Mutating a helical minibinder against a pentapeptide repeat protein

A loop leucine, with a second leucine right beside it, gives an oily centre to an otherwise largely polar and acidic site on the target, a pentapeptide repeat-containing protein from Flavobacteriaceae. The starting design was a 66-residue minibinder that laid its first and third helices across this site. All structures and binding outcomes here were estimated by computation, and none was measured.

Target sequence: MSDTFWIEQEFTKQDYSQTKLPKGDYENCRFVDCLFSKGFLDNQNFVECTFEGCDLTNTNISHTIFNDVTFERCKMVGLQFETCDQLLMSFKFVGCNLSVASFSGLNIPRTQFQDCKMHQVDFTETNLKQAKFSNCNLDNAIFENTDLEQADLVSAFNFNIDPSLNRTKKAKFSKDGLIGLLKKYDIVVT

Starting binder: NEASEARKLLRKFIKAAKELRGTSSKEEYFAALREFLPRFEKLGENNPSARKYARQLREYIEDNEQ

The two are predicted to dock like this:
Amino acid sequence: MSDTFWIEQEFTKQDYSQTKLPKGDYENCRFVDCLFSKGFLDNQNFVECTFEGCDLTNTNISHTIFNDVTFERCKMVGLQFETCDQLLMSFKFVGCNLSVASFSGLNIPRTQFQDCKMHQVDFTETNLKQAKFSNCNLDNAIFENTDLEQADLVSAFNFNIDPSLNRTKKAKFSKDGLIGLLKKYDIVVT
Amino acid sequence: NEASEARKLLRKFIKAAKELRGTSSKEEYFAALREFLPRFEKLGENNPSARKYARQLREYIEDNEQ
Repeated sequence: MSDTFWIEQEFTKQDYSQTKLPKGDYENCRFVDCLFSKGFLDNQNFVECTFEGCDLTNTNISHTIFNDVTFERCKMVGLQFETCDQLLMSFKFVGCNLSVASFSGLNIPRTQFQDCKMHQVDFTETNLKQAKFSNCNLDNAIFENTDLEQADLVSAFNFNIDPSLNRTKKAKFSKDGLIGLLKKYDIVVT
Repeated sequence: NEASEARKLLRKFIKAAKELRGTSSKEEYFAALREFLPRFEKLGENNPSARKYARQLREYIEDNEQ
């Protein structure tokens, strides 16, 4: 219930790990090299914002709106996106470390992940229809009851996706990546 | 200036959506949100930002309404 609007502002090299970012509506703002780790970004509205070079490790993002937000080269370890407000949820990740983050249960079709480290990311029950994972390391990423229909995983690697537990209709894989659909059979491919 | 008008409508939409969730059934909630589509679409005739918001709202409803 904030009536405060921050419009087209840049926040550079700010330390928000001990001091909270003021509650408000942030529209077309840039956060550059800011520290949020173990801090609070809960109950905020971000519309058309960019986070660049930020450390968001284990940041509380509960009830926050992310509409048309880009994260570039951010450390986002352990973020629980399922706690966010899903209203108009849309974001893009470029060069981010999303290890141990969770998107469990979200409807985020068409989401783009580019050059991301996604070790142990949780996509349980996530709608990722038409999502794209460009050059993403999905080592130990969890895919269970995940909708990947028409998703593009051609350049993704290290994934383990059981087609009997996930929707993979028309999903795209490289030939070299097909072993990632067969991991449960423990076969040897030479 | 027209981008500002689109942003003002988006702010009204977000506030309304948050209030409706506390007082409405899921069906009533999405029906009410759908009433914002014509407002964004009319503004979007001459406002690229409003056209984007209309598309986003339509996609949100389609993705989250059962």

Each round mutated the best design so far, called the incumbent, and was compared with it. Mutations always refer to the binder.

Round 1. R7Y/D63H/N64D changed both ends of the interface. Binder Arg7, in helix 1, had formed salt bridges with target Glu27 and Glu48. In helix 3, Asp63 had met target Asn107, Pro109 and Arg110, and Asn64 had hydrogen-bonded to Asn107. The variant scored about level with the starting design, which stayed. Tyr7 lay against target Glu27, Val47 and Glu48 and hydrogen-bonded to the last, His63 rested on Asn107, and Asp64 made no lasting contact. Gains and losses may have cancelled.

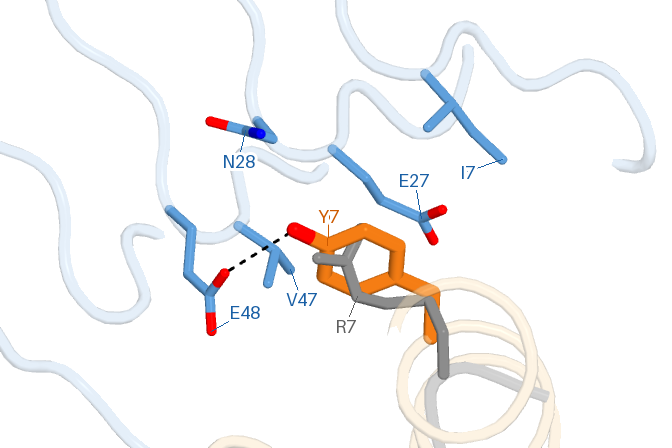
R7Y beside target Glu27, Val47 and Glu48, with the old side chain gray, the new one orange and target residues blue. Throughout, dashed lines are the polar contacts of just the one model drawn; the text counts only contacts that most of the models share.

Round 2. R7Y alone replaced the arginine that paired with target Glu27 and Glu48. The modelled interface improved, and this became the incumbent. Tyr7 packed against target Ile7, Glu27 and Glu48 and hydrogen-bonded to Glu48, while binder Arg11 settled against target Asp25 and Glu27. The ring probably covered this surface better than a flexible arginine while still offering the acid a partner. By inference, the helix 3 mutations in round 1 had offset this benefit.

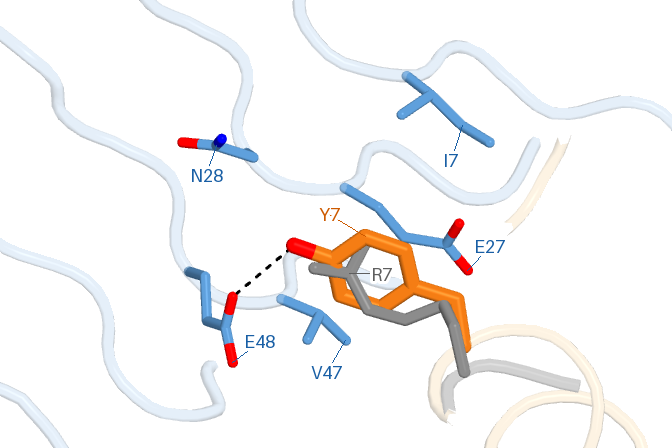
R7Y among target Ile7, Glu27, Asn28, Val47 and Glu48.

Round 3. I14F enlarged a helix 1 residue that touched target Ile65 and Leu87. Predicted binding was essentially unchanged, and the mutation was not kept. Phe14 reached target Leu88 as well, but binder Arg11 lost its packing on target Glu27. The hydrophobic patch apparently had room for a ring without clearly rewarding it.

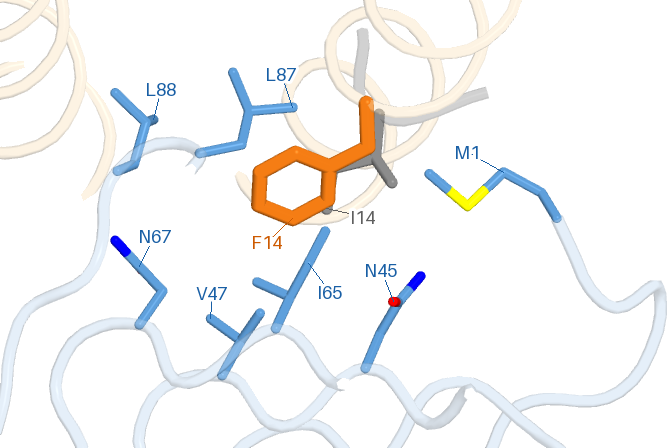
I14F near target Ile65, Leu87 and Leu88.

Round 4. R11H/D63F replaced binder Arg11, which lay over target Phe5, Asp25 and Glu27 and formed a salt bridge with Glu27, and Asp63, which now only grazed target Asn107 and Pro109. The variant scored below the incumbent. His11 kept Phe5 and hydrogen-bonded to Asp25 but no longer reached Glu27, and Phe63 packed on Asn107. Losing the long, positive side chain was a plausible cost, though the two mutations were not separated.

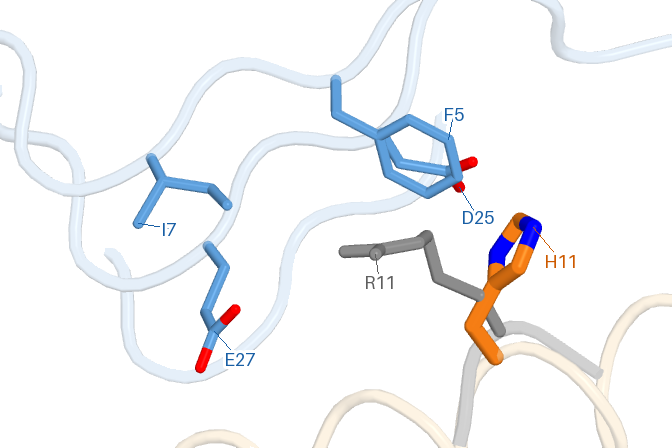
R11H beside target Phe5, Ile7, Asp25 and Glu27.

Round 5. S49A/Y60N altered two helix 3 residues: Ser49, which brushed target Glu48, and Tyr60, which packed against target Leu87 and Leu88. This design was predicted to bind more weakly. Ala49 remained as peripheral as the serine, while Asn60 had no stable contact with the target. The likelier cause was therefore the exchange of a broad ring for a short polar group that left the leucines less covered.

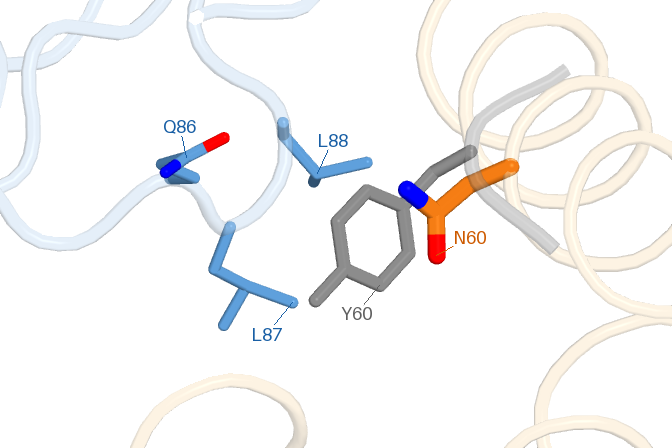
Y60N opposite target Gln86, Leu87 and Leu88.

Round 6. K12E/D63Y reversed the charge of binder Lys12, which had no steady partner on the target, and replaced Asp63 at the fringe of target Asn107 and Pro109. The pair scored above the incumbent and was carried forward. Tyr63 packed on Asn107, whereas Glu12 stayed out of the interface. The added packing may have helped, but an indirect effect of Glu12 could not be excluded, and a ring at position 63 had also been part of the weaker design in round 4.

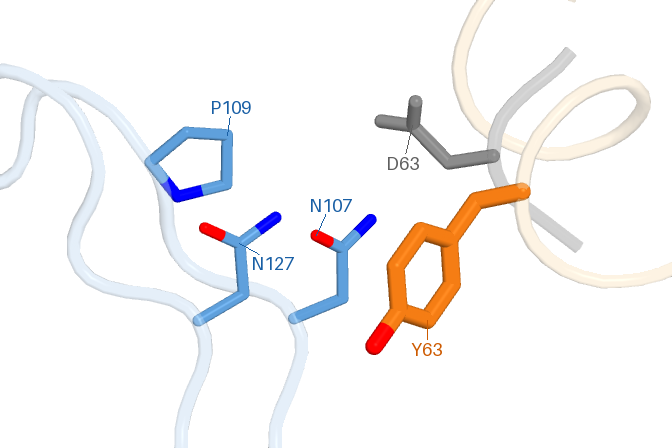
D63Y near target Asn107, Pro109 and Asn127.

Round 7. I14G/A17V/K18R changed a stretch of helix 1. Binder Ile14 had touched target Ile65, Ala17 had touched Leu87, and Lys18 had lain on Ile65 while hydrogen-bonding to Asn45. The modelled interface deteriorated sharply. Gly14 lost contact, Val17 stayed on Leu87, and Arg18 traded the lysine's partners for salt bridges with target Asp3 and Asp25. Glycine removes packing surface and tends to destabilize helices, so it was a natural suspect, although the shift at position 18 may also have mattered.

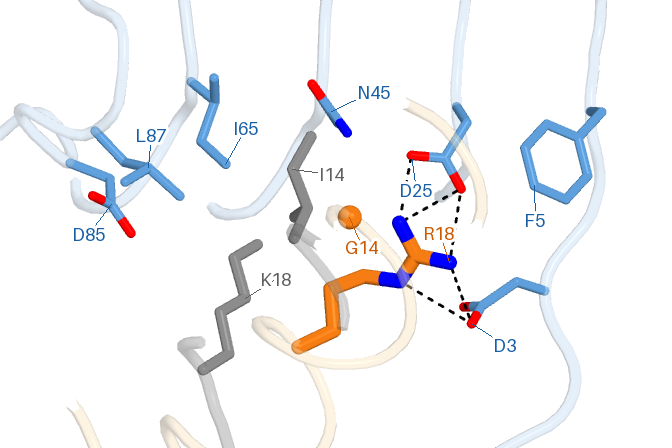
K18R and I14G with target Asp3, Asp25, Asn45, Ile65 and Leu87.

Round 8. K15P/E59Q replaced binder Lys15, in helix 1 and only just within reach of target Asp3, and Glu59, in helix 3 and paired with target Arg110. The result scored far below the incumbent. Pro15 made no lasting contact, and Gln59 rested on target Pro109 without the salt bridge. Proline lacks the backbone hydrogen that a helix needs, so strain in the main binding helix probably contributed, perhaps along with the lost charge pair.

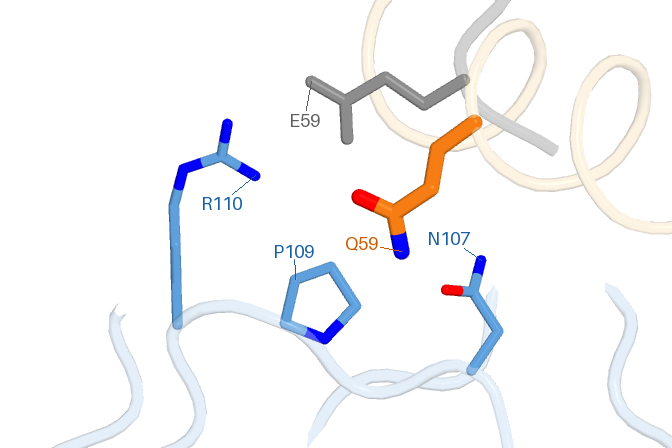
E59Q beside target Asn107, Pro109 and Arg110.

Round 9. Y63H put a smaller ring in place of the binder tyrosine resting on target Asn107. The prediction hardly moved, so Tyr63 stayed. His63 packed on the same asparagine, suggesting that this edge of the site did not specifically need tyrosine.

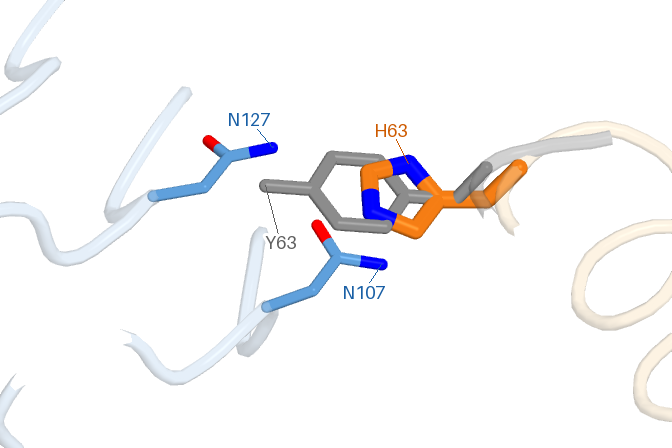
Y63H near target Asn107 and Asn127.

Round 10. Y7N/Y60H shrank two binder tyrosines. Tyr7 had covered target Glu27, Asn28, Val47 and Glu48, with a hydrogen bond to Glu48, and Tyr60 had covered Leu87 and Leu88. Binding was predicted to be much weaker. Asn7 scarcely reached the glutamates, His60 touched target Gln86 and Leu87 but not Leu88, and binder Arg11 lost its packing on target Asp25 and Glu27. The result fitted a need for large side chains at these positions, without showing which loss cost more.

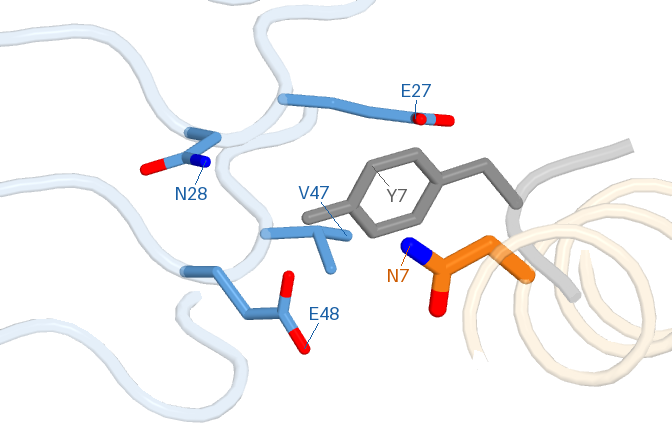
Y7N opposite target Glu27, Asn28, Val47 and Glu48.

Round 11. A3K/I14F/E27A changed binder Ile14, which touched target Ile65, together with Ala3 in helix 1 and the binder's own Glu27 in helix 2, neither of which had a steady target contact. The new design was predicted to bind more tightly and became the incumbent. Lys3 formed a salt bridge with target Glu48, Phe14 spread across target Val47, Ile65, Leu87 and Leu88, and Ala27 stayed away from the interface. Binder Arg21 and Gln56 also gained packing on the target leucines. Because I14F alone had made little difference in round 3, the gain may have come from the new salt bridge, a charge better suited to an acidic target, or the combination.

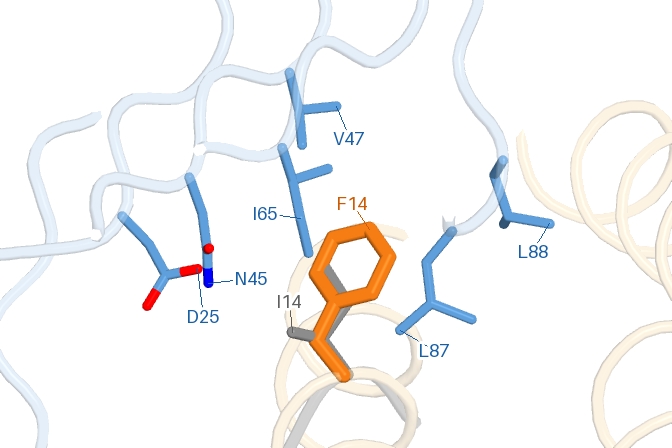
I14F among target Val47, Ile65, Leu87 and Leu88.

Round 12. S4A removed the hydroxyl from a helix 1 serine that lightly touched target Ile7. The variant scored about the same as the incumbent and was set aside. Ala4 had no stable contact, so the serine's glancing one had probably contributed little.

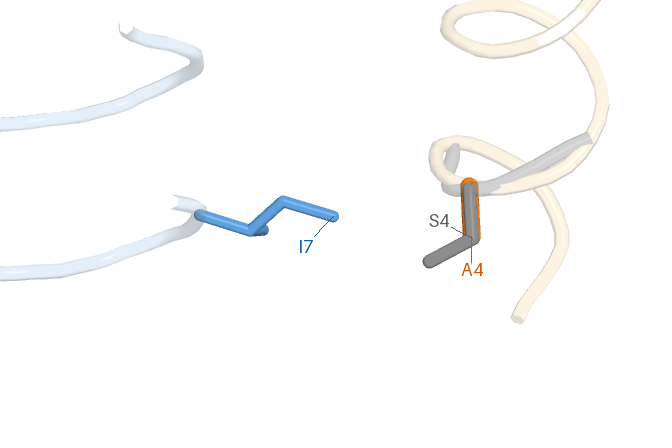
S4A near target Ile7.

Round 13. Y53F/N64V changed binder Tyr53, in helix 3 and hydrogen-bonded to target Glu48, and Asn64, which by then had no regular target partner. The modelled interface deteriorated. Phe53 only skimmed target Val47, Glu48 and Asn67, Val64 made no contact, and the salt bridge from binder Lys3 to Glu48 disappeared. The missing hydroxyl seemed the likelier cause, though this pair alone could not establish it.

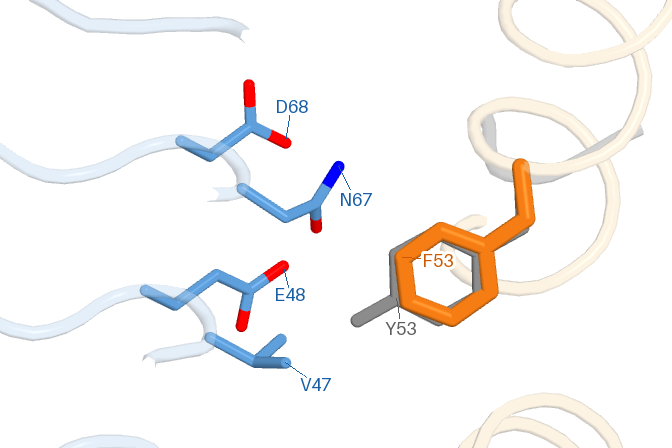
Y53F beside target Val47, Glu48, Asn67 and Asp68.

Round 14. G22D/N46T replaced binder Gly22 in helix 1 and Asn46 in helix 2, both without lasting target contacts. Predicted binding held steady, and the incumbent remained. Neither new residue engaged the target, which probably explained the indifference, although binder Arg21 lost its packing on target Leu87.

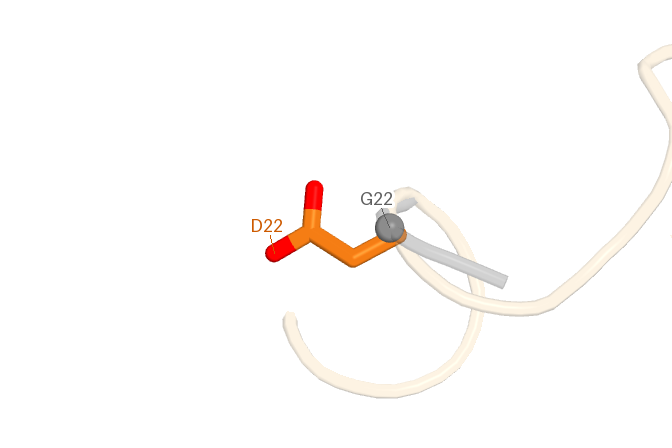
G22D, with no target residue near enough to be drawn.

Round 15. N1S/Y53F combined a change at the binder's first residue, which had no steady target contact, with removal of the hydroxyl that bonded to target Glu48. This variant scored below the incumbent. Ser1 stayed free, and Phe53 packed on target Val47, but the Lys3 salt bridge was lost again and binder Phe14 slipped off Val47. The mutation shared with round 13 pointed to position 53.

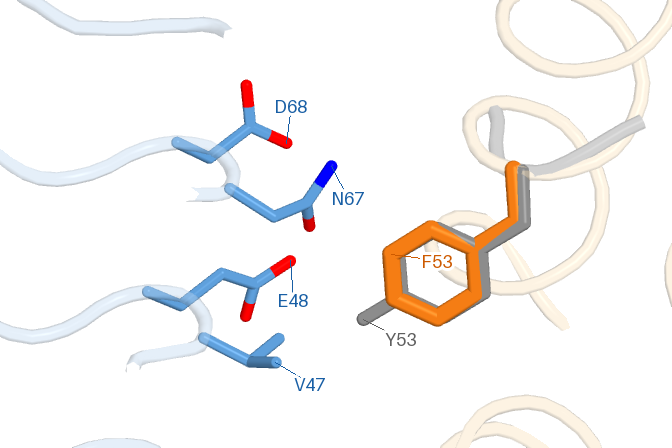
Y53F with target Val47, Glu48, Asn67 and Asp68.

Round 16. R11Y/F13M/Q56E altered three interface residues. Binder Arg11 had lain across target Phe5, Asp25 and Glu27, with a salt bridge to Glu27, and Phe13 had packed on Leu87 and Leu88. Gln56 had touched Leu88 and hydrogen-bonded to Asn67 and Asp68. The modelled interface deteriorated greatly. Tyr11 kept Phe5 and Asp25 and bonded to the backbone of target Ser2, but lost Glu27. Met13 retained both leucines, while Glu56 lost the bond to Asp68. Removing a positive charge and adding a negative one against acidic residues plausibly hurt, though no single mutation could be blamed.

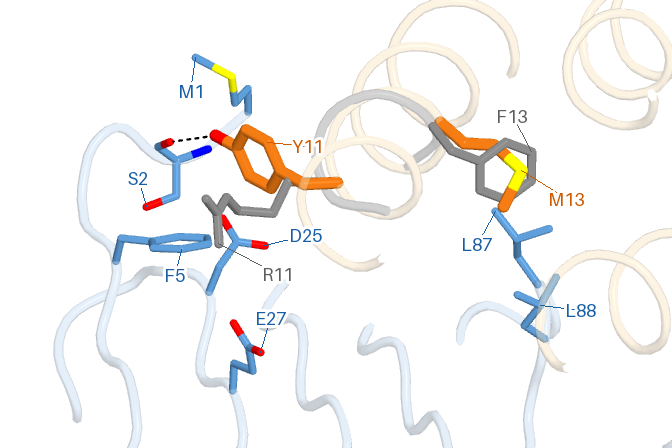
R11Y and F13M with target Ser2, Phe5, Asp25, Glu27, Leu87 and Leu88.

Round 17. Y53F was made by itself, deleting only the binder hydroxyl that hydrogen-bonded to target Glu48. The design was predicted to bind more weakly. Phe53 barely reached target Val47, Glu48 and Asn67, and binder Tyr7, Phe14 and Arg21 each lost some packing. This isolated the cost of the mutation and suggested that the hydrogen bond helped seat the binder as a whole.

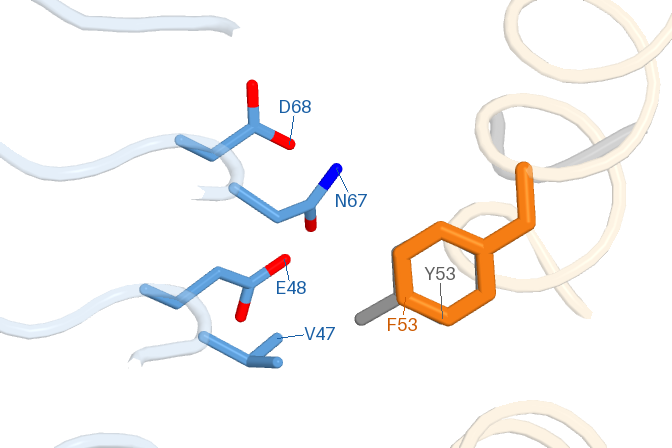
Y53F opposite target Val47, Glu48, Asn67 and Asp68.

The best design overall was the one from round 11, carrying A3K/R7Y/K12E/I14F/E27A/D63Y. It scored far above the starting design, and its interface was predicted with confidence.

Final binder: NEKSEAYKLLREFFKAAKELRGTSSKAEYFAALREFLPRFEKLGENNPSARKYARQLREYIEYNEQ

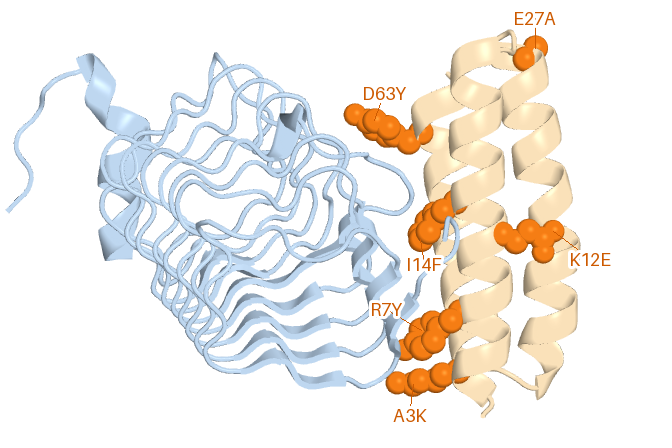
The final complex, with the target pale blue, the binder pale orange and side chains that differ from the start shown as orange spheres.

Taken together, the predictions favored broad hydrophobic cover for target Leu87 and Leu88 and the nearby Val47 and Ile65. Binder Leu10, Phe13, Phe14, Ala17, Leu57 and Tyr60 supplied it, with isoleucine also serviceable at position 14. The clearest preferences were for tyrosine at binder positions 7 and 53, both hydrogen-bonded to target Glu48 and both supported by single mutations.

Around that core, the favored designs met the target's acids with positive or hydrogen-bonding side chains: binder Lys3 and Lys52 at Glu48, Arg11 at Glu27, Arg21 at Asp85, and Gln56 at Asn67 and Asp68. They also kept binder Lys18 on target Asn45, Glu59 opposite Arg110, and a ring at position 63 against Asn107, where tyrosine and histidine did about equally well.

The predictions disfavored removing the Tyr53 hydroxyl. On the less certain evidence of combined mutations, they also argued against shrinking Tyr7 or Tyr60, replacing Arg11, placing an acid at position 56, and putting glycine or proline in the middle of helix 1.